Target: L-amino acid N-acyltransferase YncA from Alphaproteobacteria.

Target sequence: MTPVTVETAEPDDAAGCAAIVNDWIDRTDWMPRIHTRAAVVDYYRRHVLPKRLAKVARRGTFGTVSGFLALEEEAGLITDLYCAQPGRGIGRRLLEAARTQADALRLWTFVANEGARRFYAREGFKEVRRTDGDNDERLPDVLLTWERAA

Starting nanobody (VHH), numbered sequentially along the chain: QVQLVETGGGLVQPGGSLRLSCTASGFPVGHYDMNWVRQAPGKGLEWLSLIIANSDRTSYADSVKGRFTISRDNAKNTLYLQMNSLQPDDTAVYFCARRRYSESSLDPNGFNHWGQGTQVTVSS

The predicted pose of the binder on its target:
Amino acid sequence: MTPVTVETAEPDDAAGCAAIVNDWIDRTDWMPRIHTRAAVVDYYRRHVLPKRLAKVARRGTFGTVSGFLALEEEAGLITDLYCAQPGRGIGRRLLEAARTQADALRLWTFVANEGARRFYAREGFKEVRRTDGDNDERLPDVLLTWERAA
Amino acid sequence: QVQLVETGGGLVQPGGSLRLSCTASGFPVGHYDMNWVRQAPGKGLEWLSLIIANSDRTSYADSVKGRFTISRDNAKNTLYLQMNSLQPDDTAVYFCARRRYSESSLDPNGFNHWGQGTQVTVSS
């Protein structure tokens, strides 16, 4: 069995993070492809990893990225949480890394993303508000929040 | 349609104060993270301050902490920036911006709507 570790992302992790996102977009029936795969890689390399707190999950000493989280610390906003293979506890471990940084966290996710919404509900996130598609994808989404119990 | 309009810029002496306003239409300001950013001559955008959606929690860049105060009046759908102790290097165009990340947004700054900006000039 190969252990998974969670650690701070390095600049070279951008391609692995973007690959997870690109693969998720391509296999998700309701998710439109509005940016090329190359544009997504460039976005993570230039604008996500250098500017946000990013954690990666790696399997074994090899360090292949199997999940990642990006956090805008000033707003307590999780901008990304993706796993290559869901259902292996990697998402929870990434979320716990974000919880060491903040007593309150927020995120947007699509209403159609039922698996993510079940995961966040189990992790104690609550729904605050929805939009009918006030986003680039023009898909309904929901704002979820979590606060550490007093 | 979503629109943001900044007002209140002008010329002010060093040490002076100025209050910027940002009137929003098409959405309630209290439902979104609202920000002030600025662009000084020859420089990129600099984030200054944030007031969080559904909350009065605020955050500030180190360069303005203690001098600038962000606030919001939901009844007037207006965001404010009170700027005190202004210095020549505060000279810039000031923008309010609605910040919204989504799972696949590629906005480099995470802002999806902007005002046209208002000029603040601090004369030396």
């Amino acid at each position: 069995m190969t252990p998974v570790t969670v650690e701070t992302a390095e600049p070279d992790d951008a391609a692995g993070c973007a690959a997870i996102v690109n693969d998720w977009i391509d296999r998700t029936d309701w998710m439109p492809r509005i940016h090329t795969r190359a544009a997504v890689v460039d976005y993570y390399r230039r604008h996500v990893l250098p500017k946000r707190l990013a954690k990666v999950a790696r399997r074994g000493t090899f360090g292949t990225v199997s999940g990642f989280l990006a956090l805008e610390e000033e707003a307590g906003l999780i901008t990304d949480l993706y796993c290559a293979q869901p259902g292996r506890g990697i998402g929870r471990r990434l979320l716990e890394a974000a919880r060491t940084q903040a007593d309150a966290l927020r995120l947007w996710t699509f209403v159609a993303n039922e698996g993510a919404r079940r995961f966040y509900a189990r992790e104690g996130f609550k729904e605050v508000r929805r939009t009918d598609g006030d986003n680039d994808e023009r898909l309904p989404d929901v704002l979820l929040t979590w606060e550490r119990a007093a | 349609q979503v629109q943001l309009v900044e007002t209140g810029g002008g010329l002010v002496q060093p040490g002076g104060s100025l209050r910027l306003s940002c009137t929003a239409s098409g959405f309630p300001v209290g439902h979104y993270d609202m920000n002030w950013v600025r662009q000084a001559p020859g420089k990129g955008l600099e984030w200054l301050s944030l007031i969080i959606a559904n909350s009065d929690r605020t955050s500030y860049a180190d360069s303005v902490k203690g001098r600038f105060t962000i606030s919001r009046d939901n009844a007037k759908n207006t965001l404010y920036l009170q700027m005190n102790s202004l210095q020549p290097d505060d000279t810039a165009v000031y923008f309010c911006a609605r910040r919204r990340y989504s799972e696949s947004s590629l906005d480099p700054n995470g802002f999806n709507h902007w005002g046209q900006g208002t000029q603040v000039t601090v004369s030396s």

All structures and binding outcomes here were predicted by computer rather than measured.

## Round 1: R100→K

With R100→K in CDR3, the binder was predicted to hold the target more tightly than the starting design did, and it became the incumbent. Like the arginine, the lysine lay against target W108, hydrogen-bonded to the backbone of target D134 and formed a salt bridge with target D141. Either positive side chain suited this acidic patch. Binder H31 traded its backbone hydrogen bond to target R129 for a side-chain one, but the contacts did not explain the gain.

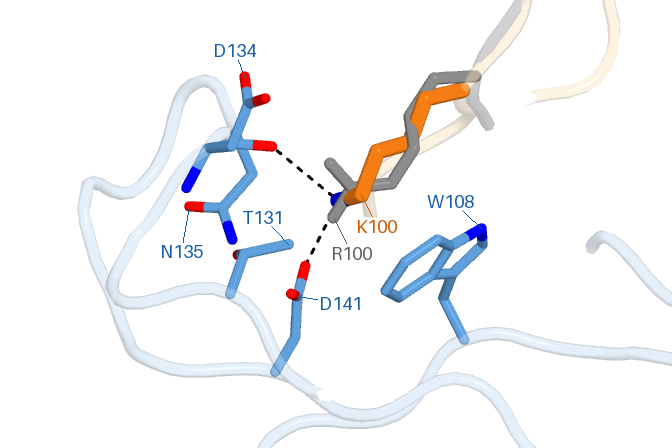
R100→K beside target W108, D134 and D141, with the old side chain in gray, the new one in orange and target residues in blue. Dashes in these pictures mark polar contacts in a single prediction; only those that persist from model to model count as bonds in the text.

## Round 2: P108→Y

The modeled complex suggested that P108→Y in CDR3 loosened binding, so the incumbent stayed. The proline had rested against target H47. The tyrosine kept that contact, reached target Y43 and hydrogen-bonded to the backbone of target A39. Elsewhere, however, binder S102 and S104 lost hydrogen bonds to target E137, and binder S59 lost one to target E74. Removing the rigid proline may have cost the loop more than the larger ring gained locally.

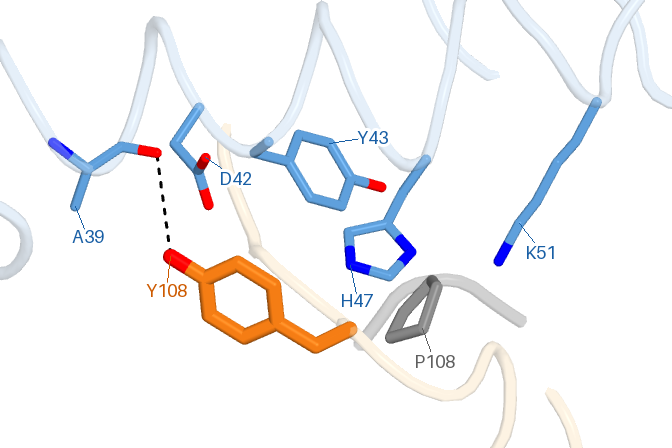
P108→Y with target A39, Y43, H47 and K51.

## Round 3: D33→L + R57→K

The binder was changed by D33→L + R57→K. Predicted binding was severely impaired, and the pair was dropped. In CDR1, D33 had formed a salt bridge with target R106, whereas R57 in CDR2 had only grazed target E74 and A104. The variant could not be placed reliably on the target. Loss of the salt bridge was the likelier cause, although neither substitution was tested alone.

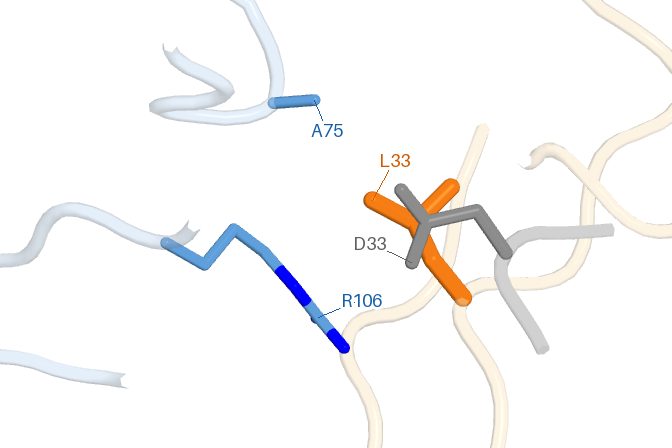
D33→L with target A75 and R106.

## Round 4: A53→E + E103→L

In the A53→E + E103→L variant, predicted binding was far stronger than in the incumbent, and both substitutions were carried forward. In CDR2, A53 had scarcely reached target R106. The glutamate formed salt bridges with target R106 and R129 and lay against target L143.

In CDR3, E103 had hydrogen-bonded to target Y82 while sitting against the nonpolar target residues M31 and F110. Leucine gave up that bond and nestled among target W24, I25, M31, Y82 and F110, probably avoiding the cost of burying a charge. Both changes made chemical sense, and their contributions could not be separated.

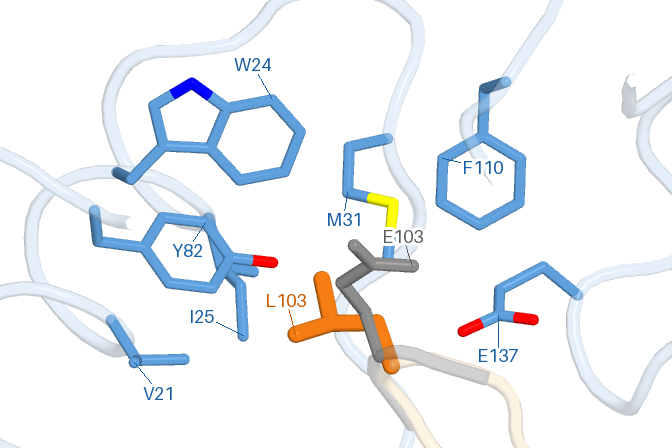
E103→L among target W24, I25, M31, Y82 and F110.

## Round 5: D107→S + N112→D

The CDR3 pair D107→S + N112→D was flagged as a predicted affinity gain, and the variant became the incumbent. S107 kept the hydrogen bond that the aspartate's backbone had made to target Y43. N112 had brushed target D134, while D112 made no lasting contact. Binder W47 gained contact with target E74, but binder R98 lost its salt bridge with target D134, and binder R99 came near the like-charged target R52. These mixed changes left the improvement unexplained.

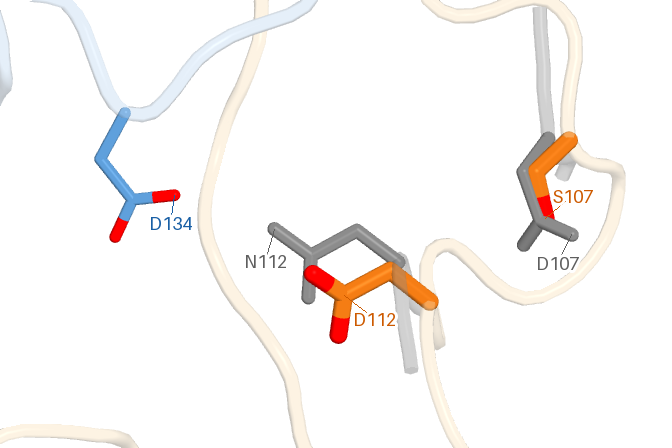
D107→S + N112→D with target D134.

## Round 6: E53→R + S105→F

With E53→R + S105→F, the binder was predicted to hold the target far more loosely, and the incumbent stood. E53 in CDR2 had paired with target R129, and the backbone of S105 in CDR3 had hydrogen-bonded to target D136. No dependable arrangement of the new complex emerged. An arginine facing target R106 and R129 would plausibly be repelled, though the bulky phenylalanine could also have disturbed CDR3.

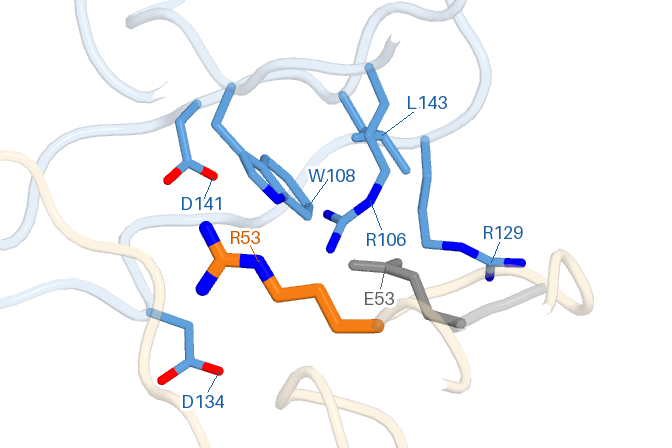
E53→R with target R106, R129 and L143.

## Round 7: K100→R

Modeling suggested that the reversion K100→R left binding about unchanged, so the incumbent kept its lysine. That lysine had engaged target W108, D134 and D141, whereas the arginine formed a salt bridge with D134 alone. The advantage of lysine in round 1 therefore seemed to depend on the surrounding sequence, and here either positive residue served.

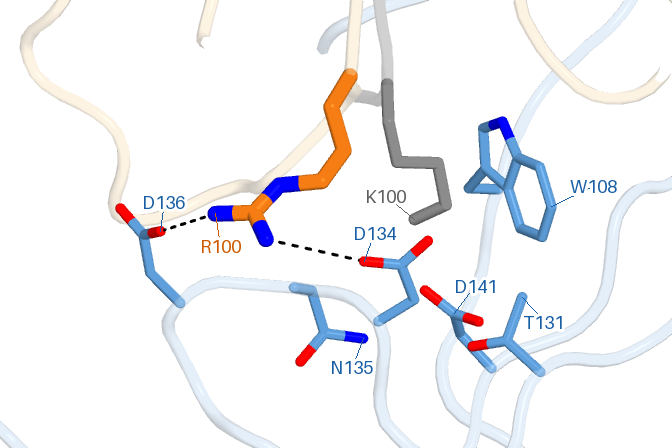
K100→R with target W108, D134 and D141.

## Round 8: L50→Q + N54→T

CDR2 was changed by L50→Q + N54→T. Predicted binding was impaired, and neither substitution was kept. L50 had sat against target A75, which the glutamine hardly reached, and binder framework residue W47 lost contact with target E74. Binder position 54 stayed peripheral, skimming target V128 and R129 before and target L143 afterward. The loss of nonpolar contact around position 50 was a plausible cause, though it was not isolated.

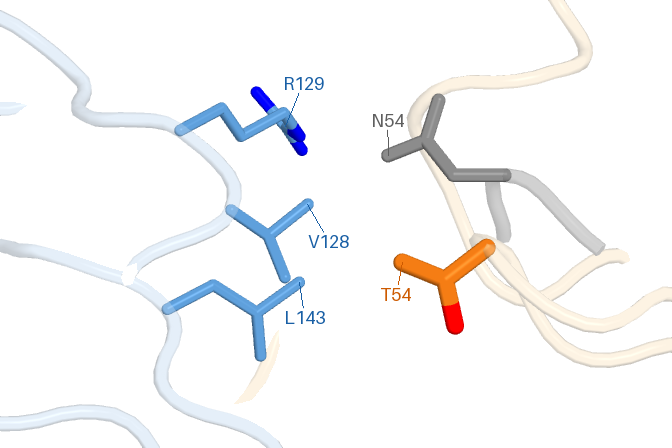
N54→T with target V128, R129 and L143.

## Round 9: Y101→H + L106→V

In the Y101→H + L106→V variant, computed binding was far weaker than in the incumbent, which was retained. Y101 in CDR3 had lain against target T79 and W108 and hydrogen-bonded to the T79 backbone. The shorter histidine kept W108 but left T79, bonding to target R129 instead. Binder K100 also lost its contact with target W108 and its hydrogen bond to target D134. V106 touched target H35 and Y43 as the leucine had, so the contacts pointed more toward the loss of tyrosine.

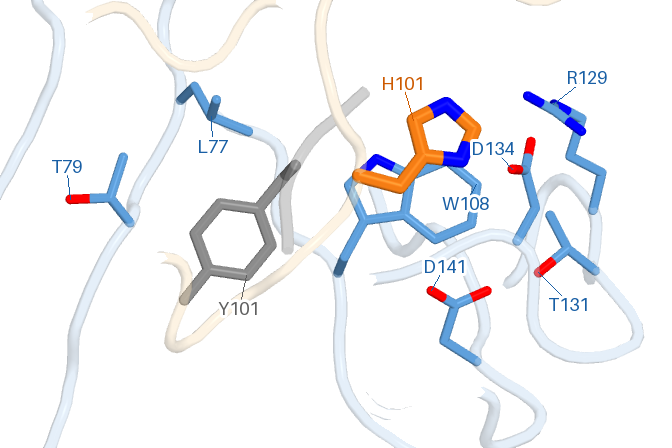
Y101→H with target T79, W108 and R129.

## Round 10: L50→R + K100→S

L50→R + K100→S registered as a large predicted affinity loss and was discarded. Short and uncharged, S100 in CDR3 kept none of the lysine's contacts with target W108, D134 and D141. R50 in CDR2 made only glancing contact with target E74 and A75, and binder W47 again came away from E74. Binder R98 regained its salt bridge with target D134, apparently too little to offset the losses at the substituted sites.

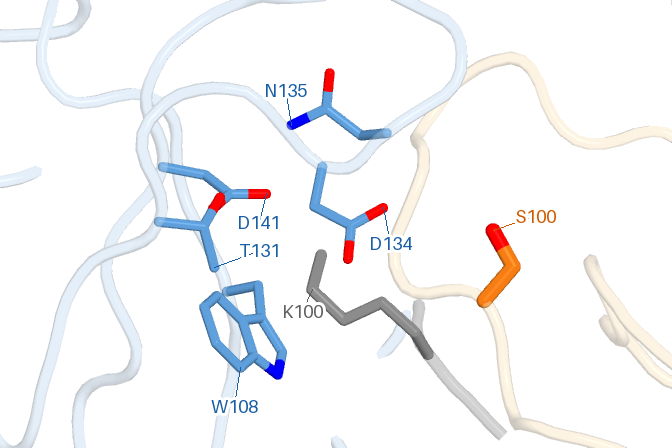
K100→S with target W108, D134 and D141.

## Round 11: P108→G

With P108→G alone, the binder was expected to bind far more loosely, and the incumbent kept its proline. P108 had rested on target H47 and made a backbone hydrogen bond to target K51, but glycine scarcely met either. The backbone bonds from binder S105 to target D136 and from binder S107 to target Y43 also disappeared. Since both a larger and a smaller replacement had cost neighboring hydrogen bonds, proline's rigidity probably helped hold CDR3 in shape.

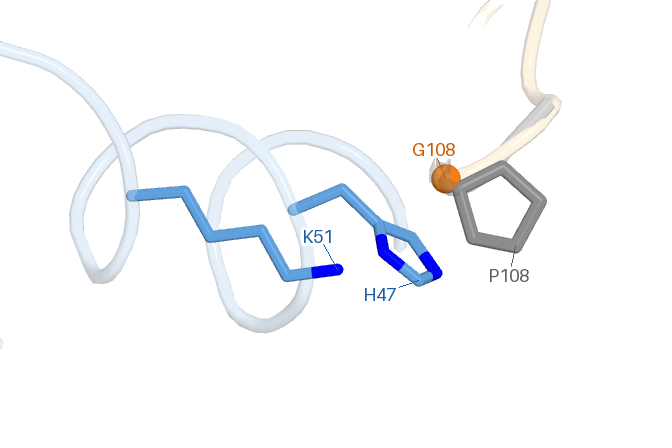
P108→G with target H47 and K51.

## Round 12: S102→D + L103→V

The modeled complex indicated that S102→D + L103→V in CDR3 greatly loosened binding, and the incumbent remained. S102 had fitted against target N135 and D136, hydrogen-bonding to the D136 backbone and to target E137. In the variant the binder shifted, and D102 lay near the likewise negative target D141. V103 touched target W108 instead of the leucine's pocket of target W24, M31 and F110. Charge repulsion and a shorter hydrophobic anchor may both have contributed.

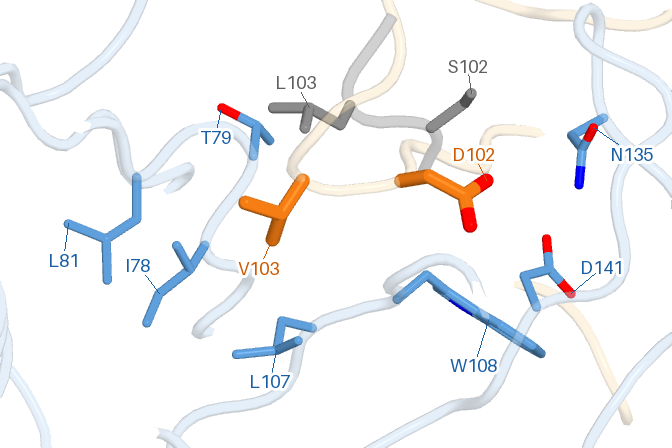
S102→D + L103→V with target T79, W108, N135 and D141, the old binder laid onto the new pose.

## Round 13: K100→R + G110→D

CDR3 was changed by K100→R + G110→D. Predicted binding declined, and the pair was not adopted. R100 preserved the lysine's main contacts with target W108, D134 and D141. G110 had made no stable contact, but the aspartate brought a negative charge close to target E72. Binder L103 and S107 also lost contacts with target W24 and Y43, respectively. Because K100→R alone had been neutral in this incumbent, G110→D was the probable cause, through repulsion or the loss of glycine's backbone freedom.

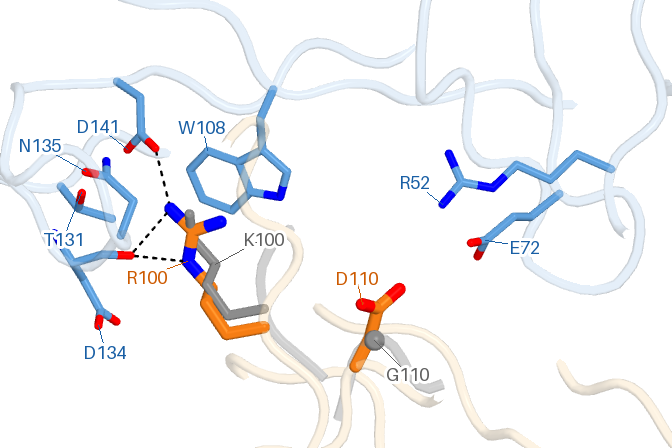
K100→R + G110→D with target R52, E72, W108, D134 and D141.

## Round 14: D33→W + L103→N

In the D33→W + L103→N variant, predicted binding was much weaker than in the incumbent, and both substitutions were dropped. The binder had no trustworthy placement, so only the old contacts offered clues. Tryptophan in CDR1 could not reproduce the salt bridge to target R106, and a polar asparagine in CDR3 seemed a poor match for target W24, M31 and F110. Either change could have accounted for the result.

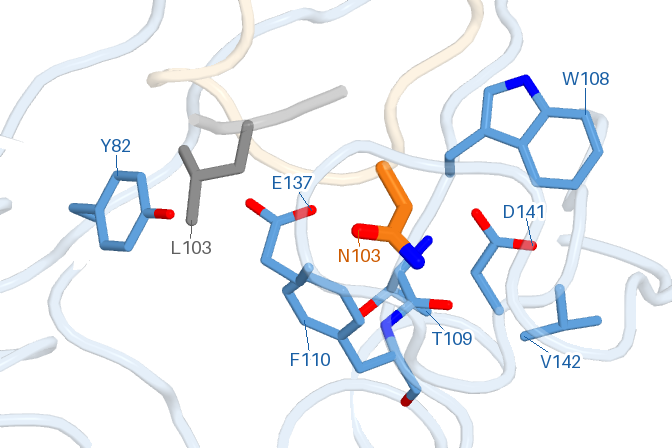
L103→N with target Y82, W108, F110 and E137, the variant laid onto the earlier design's pose.

## Round 15: S104→K + S105→I

The CDR3 pair S104→K + S105→I was flagged as a large predicted drop in affinity, leaving the incumbent in place. S104 had tucked against target I34 and hydrogen-bonded to target H35 and E137. The long lysine instead bonded to target Y44 and formed a salt bridge with target D80. The backbone bond at binder position 105 switched from target D136 to Y43, and binder K100 lost contacts with target W108 and the D134 backbone. The new salt bridge seemingly came at the expense of the loop's wider fit.

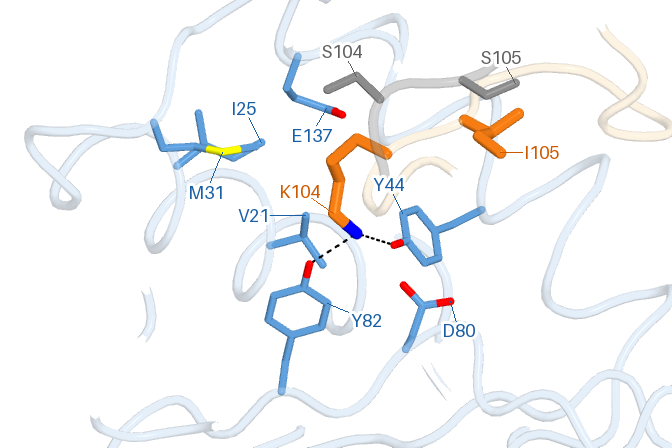
S104→K + S105→I with target Y44, D80, Y82 and E137.

## Round 16: S102→T + L103→R

With S102→T + L103→R in CDR3, the binder was predicted to hold the target far less tightly, and the incumbent was kept. T102 still touched target N135 but lacked the serine's hydrogen bonds to target D136 and E137. R103 lay against target W24 and F110 and bonded to target Y82, but lost the leucine's contact with target M31. Like the original glutamate, it put a charge in a largely nonpolar pocket. That may have been costly, although the threonine's share could not be separated.

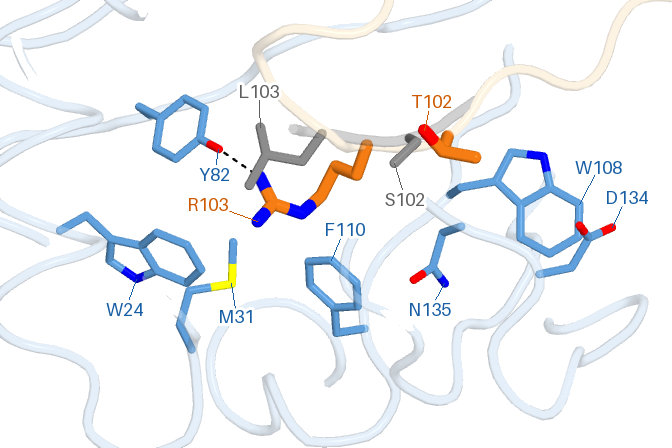
S102→T + L103→R with target W24, M31, Y82, F110 and N135.

## The resulting design

The best design was the incumbent from round 5, carrying A53→E + R100→K + E103→L + D107→S + N112→D. It was predicted to bind far better than the starting design, and its interface was modeled with confidence.

Final sequence: QVQLVETGGGLVQPGGSLRLSCTASGFPVGHYDMNWVRQAPGKGLEWLSLIIENSDRTSYADSVKGRFTISRDNAKNTLYLQMNSLQPDDTAVYFCARRKYSLSSLSPNGFDHWGQGTQVTVSS

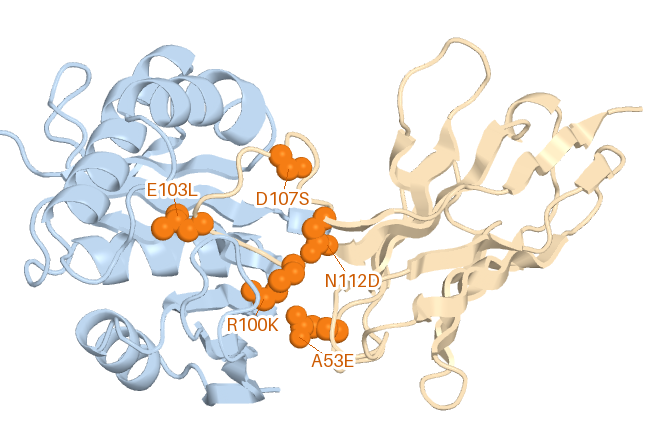
The whole final complex, with the target in pale blue, the binder in pale orange and side chains that differ from the start as orange spheres.

## What the predictions favored

CDR3 carried most of the interface. The predictions favored a positive side chain at binder position 100, facing target D134 and D141, and tyrosine at 101, against target T79 and W108. They favored leucine at 103 for the pocket of target W24, M31 and F110, flanked by small serines at 102 and 104 that hydrogen-bonded to the target loop around E137. Binder L106 covered target H35 and Y43, and proline at 108 appeared to brace the loop.

Outside CDR3, the favored design set acidic residues at binder positions 33 and 53 against target R106 and R129, with leucine at 50 on target A75.

The predictions disfavored replacing binder P108 or adding an acid at 110 near target E72. They also went against variants that removed the charge pairs, put a charged, polar or shorter residue at 103, made position 50 polar, or enlarged the serines at 102, 104 and 105. These latter preferences came from paired substitutions, so they were less certain for any single position.